A glutamate lay among aromatic rings at this site, one negative charge on a sheet lined with tyrosines and a phenylalanine. The target was a fibronectin type-III domain-containing protein from Caldanaerobacter subterraneus subsp. tengcongensis, and the binder was a nanobody. Every structure and effect on binding described here came from computation, not from experiment.

Target sequence: MTVPDEPVGFWVESIPGNDHTLLLTWSETKGAKYYEIYLVSDSTYKFIASTDKLEYYVTNLSPNTKYTFALIAVNELGPSNFVTASSTTDRGGHHHHHH

Starting nanobody: QVQLVETGGGLVQAGGSLRLSCAASGNVDNINPMGWYRQAPGKQRELVAAIYLGGTPIYADSVQGRFTISRDNAKNAVYLQMNSLTPEDTAVYFCNARQLLGGGPPSFDIYWGQGTQVTVSS

Folding the sequences together gives this model.
């Protein structure tokens, strides 16, 4: 048994009409028991949440602002490497997809 | 460096309770989560419980409902209340802390306590 693989399919999407929330989605990761989400700012990582789901809504964000998130998968042996994704919060109706 | 000091292990009869304590000292910036792992003889070390700075706990399925983890962020201490103990809970219990390192590619340092023996007699 090893630590989980790096998560794949990690996307951050804006929500039409909601300028303070971003939706994070990803694929089920081999070896993962749950996931941890971090906000990335100037090479620092701030813990947001842990979840056993494949999606998460990050709220209380500023409008029209780019945010970068990091995701890891975790199991009994420890964490995977980080993966990152970014998007910009809406001003009232646009979706962003990022890589 | 981070040092972890554990207390509270011992011998208890099945159905009994124990409370484990662990305090972190040294450079305690960005420690998240803190928790407990255990290792029985001949077995791989496994997560028992962990708790994040925001207070969210995670439990192994085998201890859910019987164990309660809590955290005092001001003291950088973590506690594990173990109720309804069975012989299957017999193991060395290790305090664990993970520290996120900044200033470059992200990585973690992982710290372990010395371990405390918990023995549950039938």
């Amino acid at each position: 048994m090893t630590v989980p693989d790096e998560p794949v399919g990690f996307w951050v999407e804006s929500i039409p009409g909601n300028d303070h929330t971003l939706l994070l989605t990803w694929s089920e990761t081999k070896g993962a028991k749950y996931y941890e989400i971090y906000l990335v700012s100037d090479s620092t990582y701030k813990f947001i949440a842990s979840t056993d789901k494949l999606e998460y809504y990050v709220t209380n964000l500023s409008p029209n602002t780019k945010y970068t998130f990091a995701l890891i998968a975790v199991n009994e042996l420890g964490p995977s490497n980080f993966v990152t994704a970014s998007s910009t919060t809406d001003r009232g109706g646009h979706h962003h997809h990022h890589h | 460096q981070v040092q972890l000091v554990e207390t509270g292990g011992g011998l208890v009869q099945a159905g009994g309770s124990l409370r484990l304590s662990c305090a972190a000292s040294g450079n305690v910036d960005n420690i998240n989560p803190m928790g407990w792992y255990r290792q029985a003889p001949g077995k791989q070390r496994e997560l028992v419980a962990a708790i994040y700075l925001g207070g969210t706990p995670i439990y192994a399925d085998s201890v859910q409902g019987r164990f309660t983890i809590s955290r005092d962020n001001a003291k950088n201490a973590v506690y594990l209340q173990m109720n309804s103990l069975t012989p299957e809970d017999t193991a060395v219990y290790f305090c664990n802390a993970r520290q996120l390192l900044g200033g470059g590619p992200p990585s973690f340092d992982i710290y372990w306590g010395q371990g405390t023996q918990v023995t549950v007699s039938s």

Residues were numbered sequentially along each chain, without an antibody numbering scheme. In the starting model, that glutamate, the target's E36, accepted a hydrogen bond from the binder's Y52 in CDR2 and formed a salt bridge with R98 in CDR3. The binder's L100, P106 and F108 gathered around the target's F82, while framework residues Q44 and L47 rested on the loop carrying the target's E76 and L77. Each design was built on the best one so far, called the parent.

## Design 1: positions 33, 101, 107 and 110

Swapping P to I at position 33, L to P at 101, S to T at 107 and I to E at 110 gave a binder predicted to be looser than the parent. The binder's P33 had only grazed the target's E36, and the other three had no steady contact. The variant could not be placed with confidence. Removing one proline and adding another may have disturbed the loops, but the contacts offered no explanation.

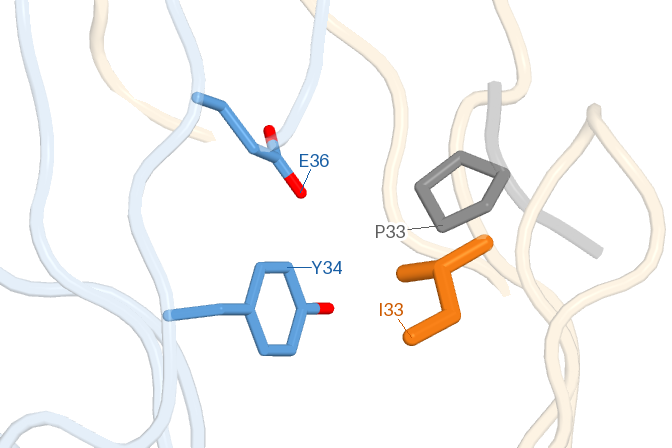
P to I at position 33 is shown near the target's Y34 and E36, with the old side chain gray, the new one orange and target residues blue. The close-ups each come from a single predicted structure, whose polar contacts are dashed; only those that persist from model to model count as bonds in the text.

## Design 2: position 104

G to R at position 104 rendered the binder far more potent in the prediction. The glycine, in CDR3, had made no steady contact, and the arginine only brushed the target's S43. So light a touch hardly explained the gain, although replacing a glycine might have restricted the loop's flexibility. R104 was carried forward in the new parent.

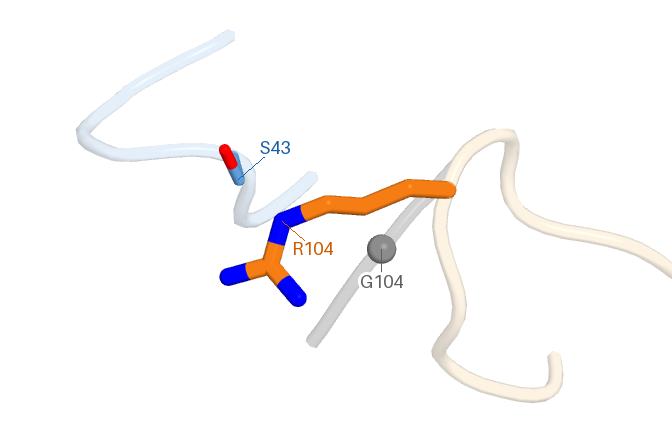
G to R at position 104 is shown with the target's S43.

## Design 3: positions 56, 58, 100 and 106

For the variant with T to L at position 56, I to L at 58, L to F at 100 and P to R at 106, the computed strength of binding shrank sharply. In the parent, T56 had skimmed the target's S50, I58 had leaned on Y34, and L100 and P106 had both nestled against Y45 and F82. No reliable pose emerged. A charged arginine may have suited that aromatic patch poorly, but four swaps shared the outcome.

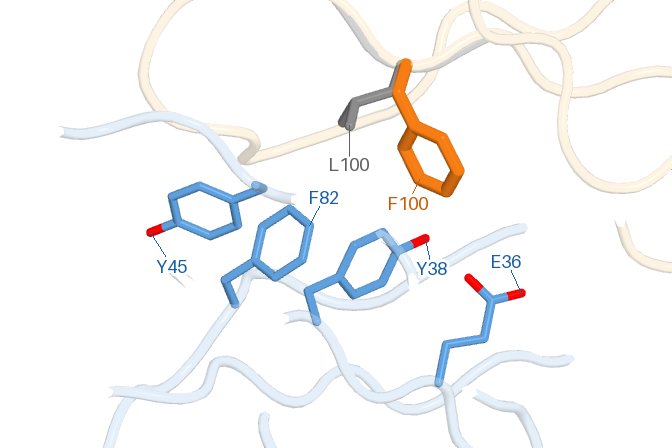
L to F at position 100, laid onto the parent's pose, is shown with the target's E36, Y38, Y45 and F82.

## Design 4: positions 58, 98, 100 and 104

The combination of I to L at position 58, R to K at 98, L to V at 100 and R to Q at 104 was predicted to bind much more loosely, and its pose was uncertain. The binder's R98 had both paired with the target's E36 and lain against P79. Lysine keeps the charge but lacks arginine's flat, multi-donor tip, and valine might have fallen short of the target's Y45 and F82. The design also gave up the helpful R104, so no one cause stood out.

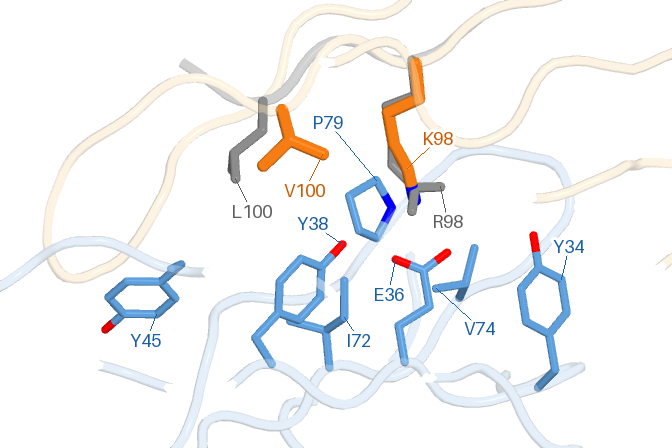
R to K at position 98 and L to V at 100, laid onto the parent's pose, are shown with target residues including E36, Y38, Y45 and P79.

## Design 5: positions 100 and 107

L to F at position 100 with S to T at 107 left the binder far less potent in the model. L100 had sat against the target's Y45 and F82, while S107 had no regular partner. A phenylalanine can pack well among aromatic rings, but it is larger and stiffer than leucine. With no dependable pose, it was unclear whether fit was the trouble in this parent.

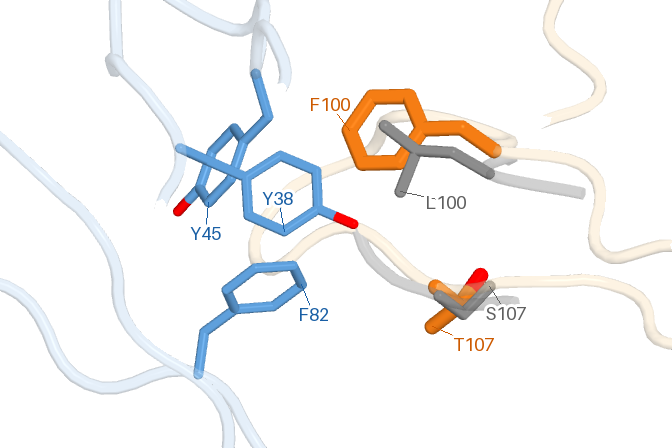
L to F at position 100 and S to T at 107 are shown with the target's Y38, Y45 and F82.

## Design 6: positions 52, 98, 100 and 110

With Y to N at position 52, R to Y at 98, L to P at 100 and I to D at 110, predicted binding fell steeply. The binder's Y52 had hydrogen bonded to the target's Y34 and E36 and also pressed against F47 and S50. Both it and R98, the two main partners of E36, were replaced at once, plausibly stripping the center of the interface. L100's packing and I110's faint contact with the target's L77 and P79 were also at stake, and no trustworthy complex resulted.

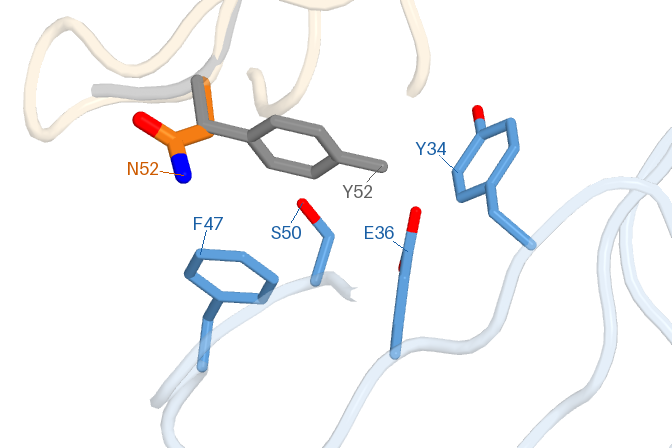
Y to N at position 52, laid onto the parent's pose, is shown with the target's Y34, E36, F47 and S50.

## Design 7: positions 33 and 52

Swapping P to S at position 33 and Y to T at 52 was expected to loosen binding greatly, and the binder found no clear placement. Threonine retains a hydroxyl, but holds it close to the backbone and has no ring to lay against the target's F47. Losing Y52 seemed a likelier cause than losing P33's marginal contact with the target's E36, though the swaps were not separated.

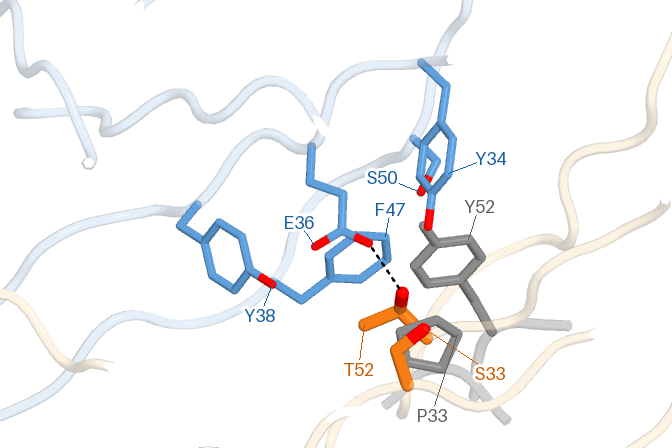
Y to T at position 52 and P to S at 33 are shown with target residues including Y34, E36 and F47.

## Design 8: positions 33, 52, 98 and 108

P to S at position 33, Y to A at 52, R to S at 98 and F to L at 108 made the modelled binder much less potent. The binder's F108 had covered a nonpolar patch formed by the target's I72, P79 and F82. Shrinking it along with both main partners of E36 probably removed too much packing and polar bonding. The pose was again unresolved.

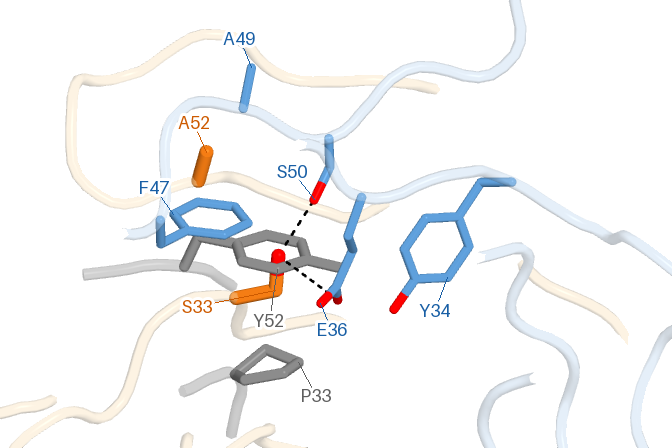
Y to A at position 52 and P to S at 33 are shown with target residues including Y34, E36 and F47.

## Design 9: position 106

For P to G at position 106, the predicted strength of binding dropped sharply, and no convincing pose remained. The proline's ring had rested on the target's Y45 and F82. Glycine offers neither that surface nor proline's rigidity, and this parent apparently relied on one or both.

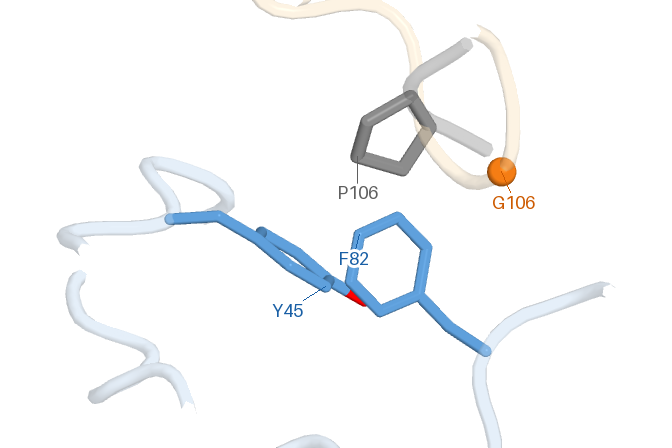
P to G at position 106, laid onto the parent's pose, is shown with the target's Y45 and F82.

## Design 10: positions 98 and 100

The pair R to H at position 98 and L to M at 100 came out far looser than the parent in the computation, without a settled pose. Histidine is shorter than arginine and mostly uncharged at neutral pH, so it was unlikely to sustain the salt bridge to the target's E36. Methionine is still nonpolar, but could also have altered the packing against the target's Y45 and F82.

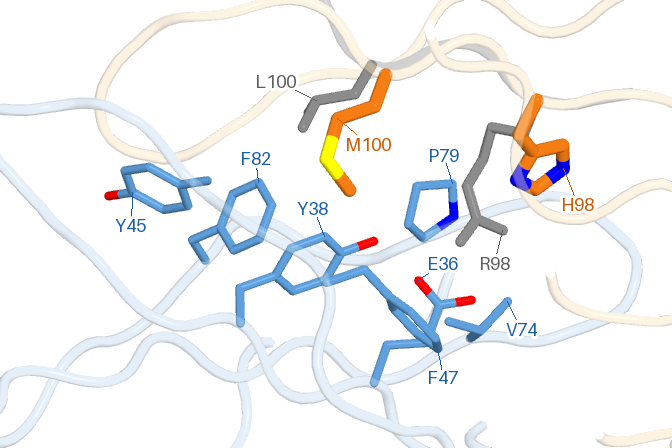
R to H at position 98 and L to M at 100, laid onto the parent's pose, are shown with target residues including E36, Y45, P79 and F82.

## Design 11: position 58

I to N at position 58 rendered the binder far less potent in the prediction. Isoleucine had packed against the target's Y34, whereas asparagine scarcely reached it. In this pose, the swap seemed to surrender a nonpolar contact without gaining a hydrogen bond in return.

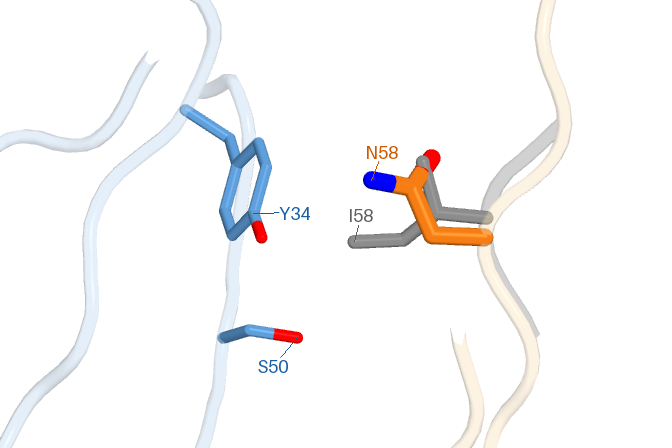
I to N at position 58 is shown with the target's Y34 and S50.

## Design 12: positions 58, 100, 107 and 110

For the variant with I to N at position 58, L to F at 100, S to T at 107 and I to Q at 110, computed binding grew stronger. The binder shifted on the target. N58 now lay against the target's Y34 and hydrogen bonded to S50, and F100 kept the contacts with Y45 and F82. T107 grazed F82, while Q110 settled onto P79.

The framework joined in: the binder's Y37 met the target's G78, and Q44 gained a hydrogen bond to the backbone of M1 and packing against L77. The binder's Y52 lost its packing against the target's S50.

Three of these swaps had fared very badly in designs 5 and 11, so their value apparently depended on the combination and its new pose. All four were carried forward.

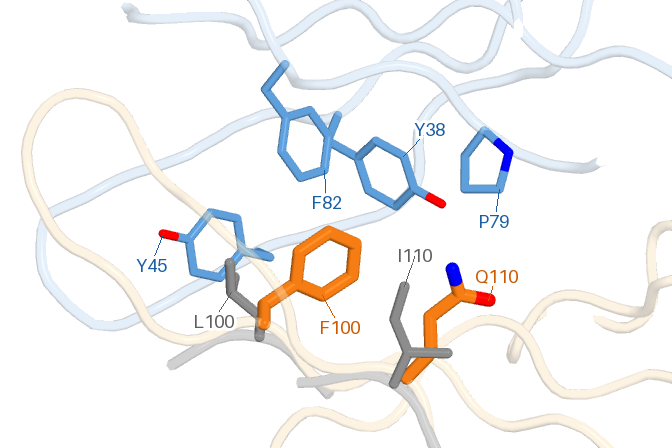
L to F at position 100 and I to Q at 110, with the old binder laid onto the new pose, are shown with the target's Y38, Y45, P79 and F82.

## Design 13: positions 53 and 57

Swapping L to S at position 53 and P to A at 57 gave a binder predicted to be tighter than the parent. Neither CDR2 position held a steady contact before or after, and the binder's Q110 actually lost its packing on the target's P79. The contacts did not explain the gain, which may have come from subtle changes in the loop. Both swaps entered the parent.

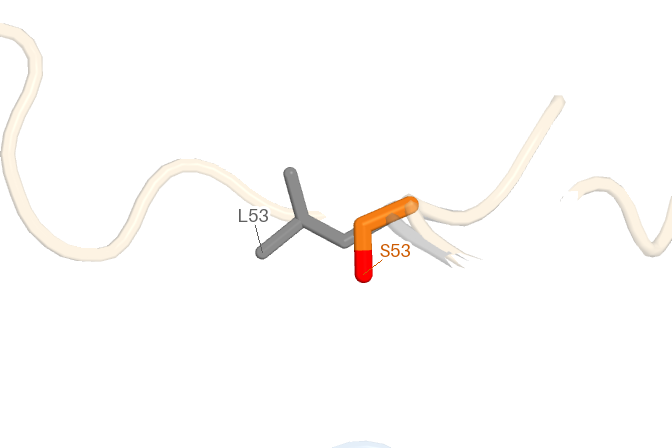
L to S at position 53 is shown, with no target residue close enough to draw.

## Design 14: positions 32 and 106

N to W at position 32 with P to G at 106 lowered the binder's expected potency. N32 had lightly touched the target's Y38 and F47, but the tryptophan found no steady partner. P106, which in this parent rested on the target's F82 and T84, gave way to a glycine that made a backbone-to-backbone hydrogen bond with F82. Either swap could have caused the decline.

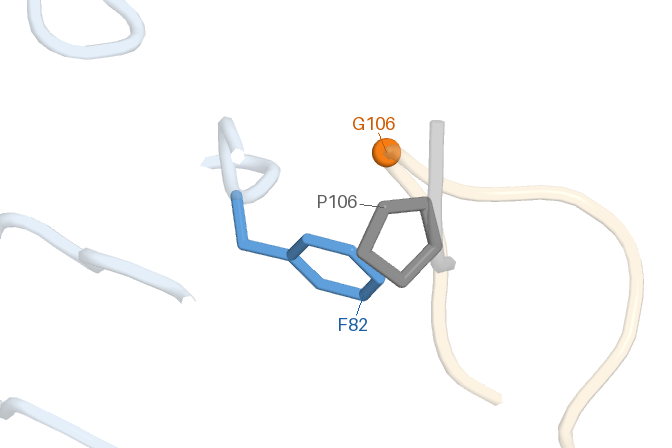
P to G at position 106, with the old binder laid onto the new pose, is shown with the target's F82.

## Design 15: positions 32, 58, 102 and 108

With N to I at position 32, N to F at 58, G to R at 102 and F to P at 108, the modelled strength of binding shrank greatly, and the pose became uncertain. Phenylalanine could not reproduce N58's hydrogen bond to the target's S50, and proline was unlikely to span I72, P79 and F82 as F108 had. These seemed the likelier losses, since the binder's N32 and G102 had made little or no contact.

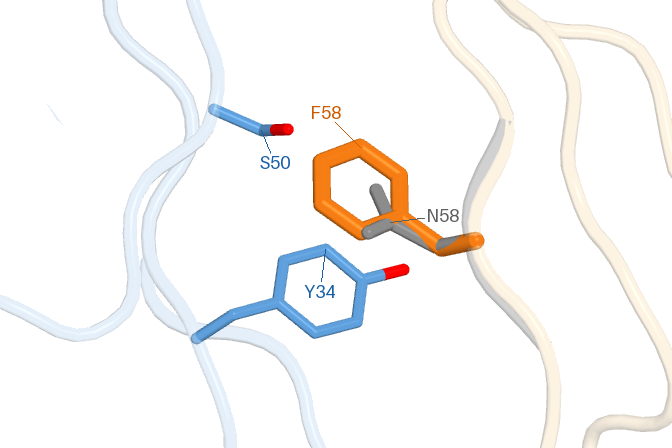
N to F at position 58, laid onto the parent's pose, is shown with the target's Y34 and S50.

## Design 16: positions 30 and 58

Changing N to L at position 30 and N to I at 58 was predicted to loosen binding severely, and no secure pose was found. N30 had only skirted the target's S43 and Y45. Isoleucine at 58 had suited the earlier pose, but its side chain could not make the hydrogen bond to the target's S50 seen in the shifted one. The preference at 58 may therefore have reversed, though L30 could have contributed.

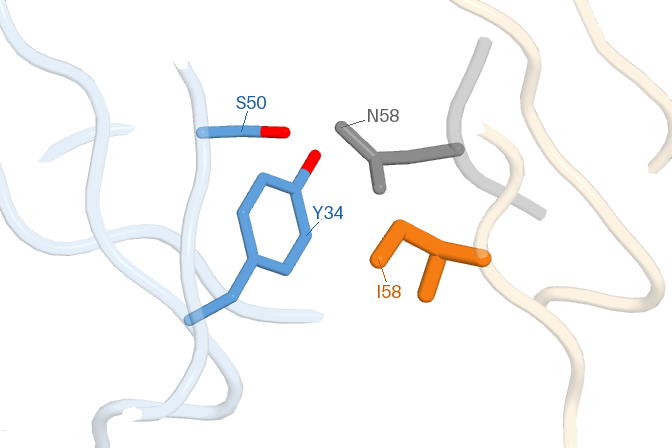
N to I at position 58 is shown with the target's Y34 and S50.

## Design 17: position 106

P to Y at position 106 left the binder neither more nor less potent in the prediction. Where proline had met the target's F82 and T84, tyrosine reached V40, S41, Y45 and F82. The binder's G103 gained a backbone hydrogen bond with the target's D42, and R104 formed a salt bridge with it. The broader contact brought no net benefit, perhaps because rearranging the loop had a cost. The parent stayed unchanged.

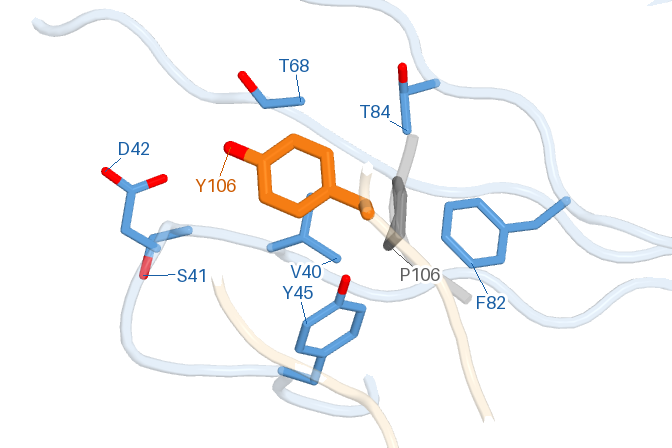
P to Y at position 106 is shown with target residues including V40, S41, D42, Y45 and F82.

## Design 18: positions 30 and 106

For N to S at position 30 with P to G at 106, predicted binding held at about the parent's strength. S30 dropped the faint contacts with the target's S43 and Y45, and G106 again bonded to the backbone of F82. The binder's L47 lost its packing on the target's E76, as did F108 on F82. The backbone bond may have offset these losses, making glycine more tolerable here than in design 9. Neither swap was kept.

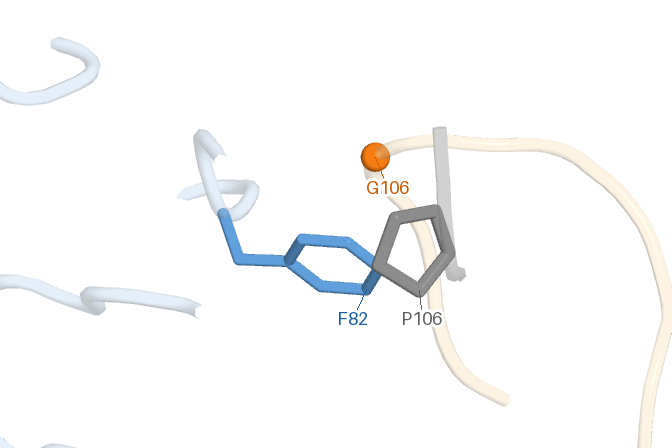
P to G at position 106, with the old binder laid onto the new pose, is shown with the target's F82.

## Design 19: position 52

The single swap Y to D at position 52 was predicted to bind far more loosely and yielded no credible pose. Y52 had hydrogen bonded to the target's E36 and packed against E36 and F47. Aspartate removed both ring and donor, and probably placed a negative charge beside the target's own.

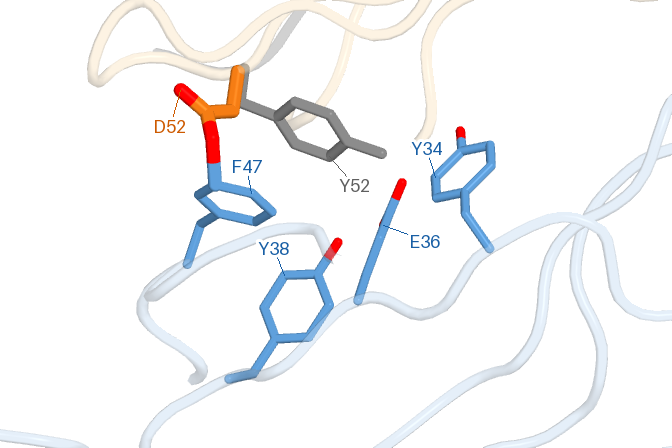
Y to D at position 52 is shown with the target's Y34, E36, Y38 and F47.

## What this target wanted

Design 13 was the best overall, with a confidently modelled interface and far stronger predicted binding than the start. It carried the swaps from designs 2, 12 and 13.

Final nanobody: QVQLVETGGGLVQAGGSLRLSCAASGNVDNINPMGWYRQAPGKQRELVAAIYSGGTANYADSVQGRFTISRDNAKNAVYLQMNSLTPEDTAVYFCNARQFLGGRPPTFDQYWGQGTQVTVSS

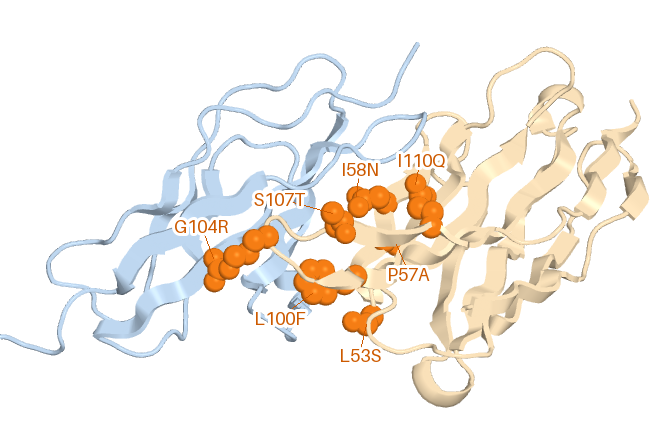
The final complex is shown with the target pale blue, the binder pale orange and side chains that differ from the start as orange spheres.

The predictions favored meeting the target's E36 with an aromatic hydrogen-bond donor, Y52, and a long positive side chain, R98. They also favored nonpolar rings in CDR3: F100 against the target's Y45 and F82, F108 over I72, P79 and F82, and P106 on F82 and T84, where tyrosine served about equally well. The evidence for R98 and F108 was less direct, since neither was swapped alone.

At the edges, the favored pose set a small polar N58 against the target's Y34 and S50, and T56 against F47. The framework's Y37, Q44 and L47 held the target's loop from E76 to G78, and the binder's D61 formed a salt bridge with the target's K33. Arginine was preferred to glycine at binder position 104, despite little direct contact.

The predictions argued against small or acidic residues at binder position 52, and against designs that replaced R98 or shrank F108. They also cautioned against judging a swap apart from its parent: N58 and F100 appeared in very poor designs as well as in the best one.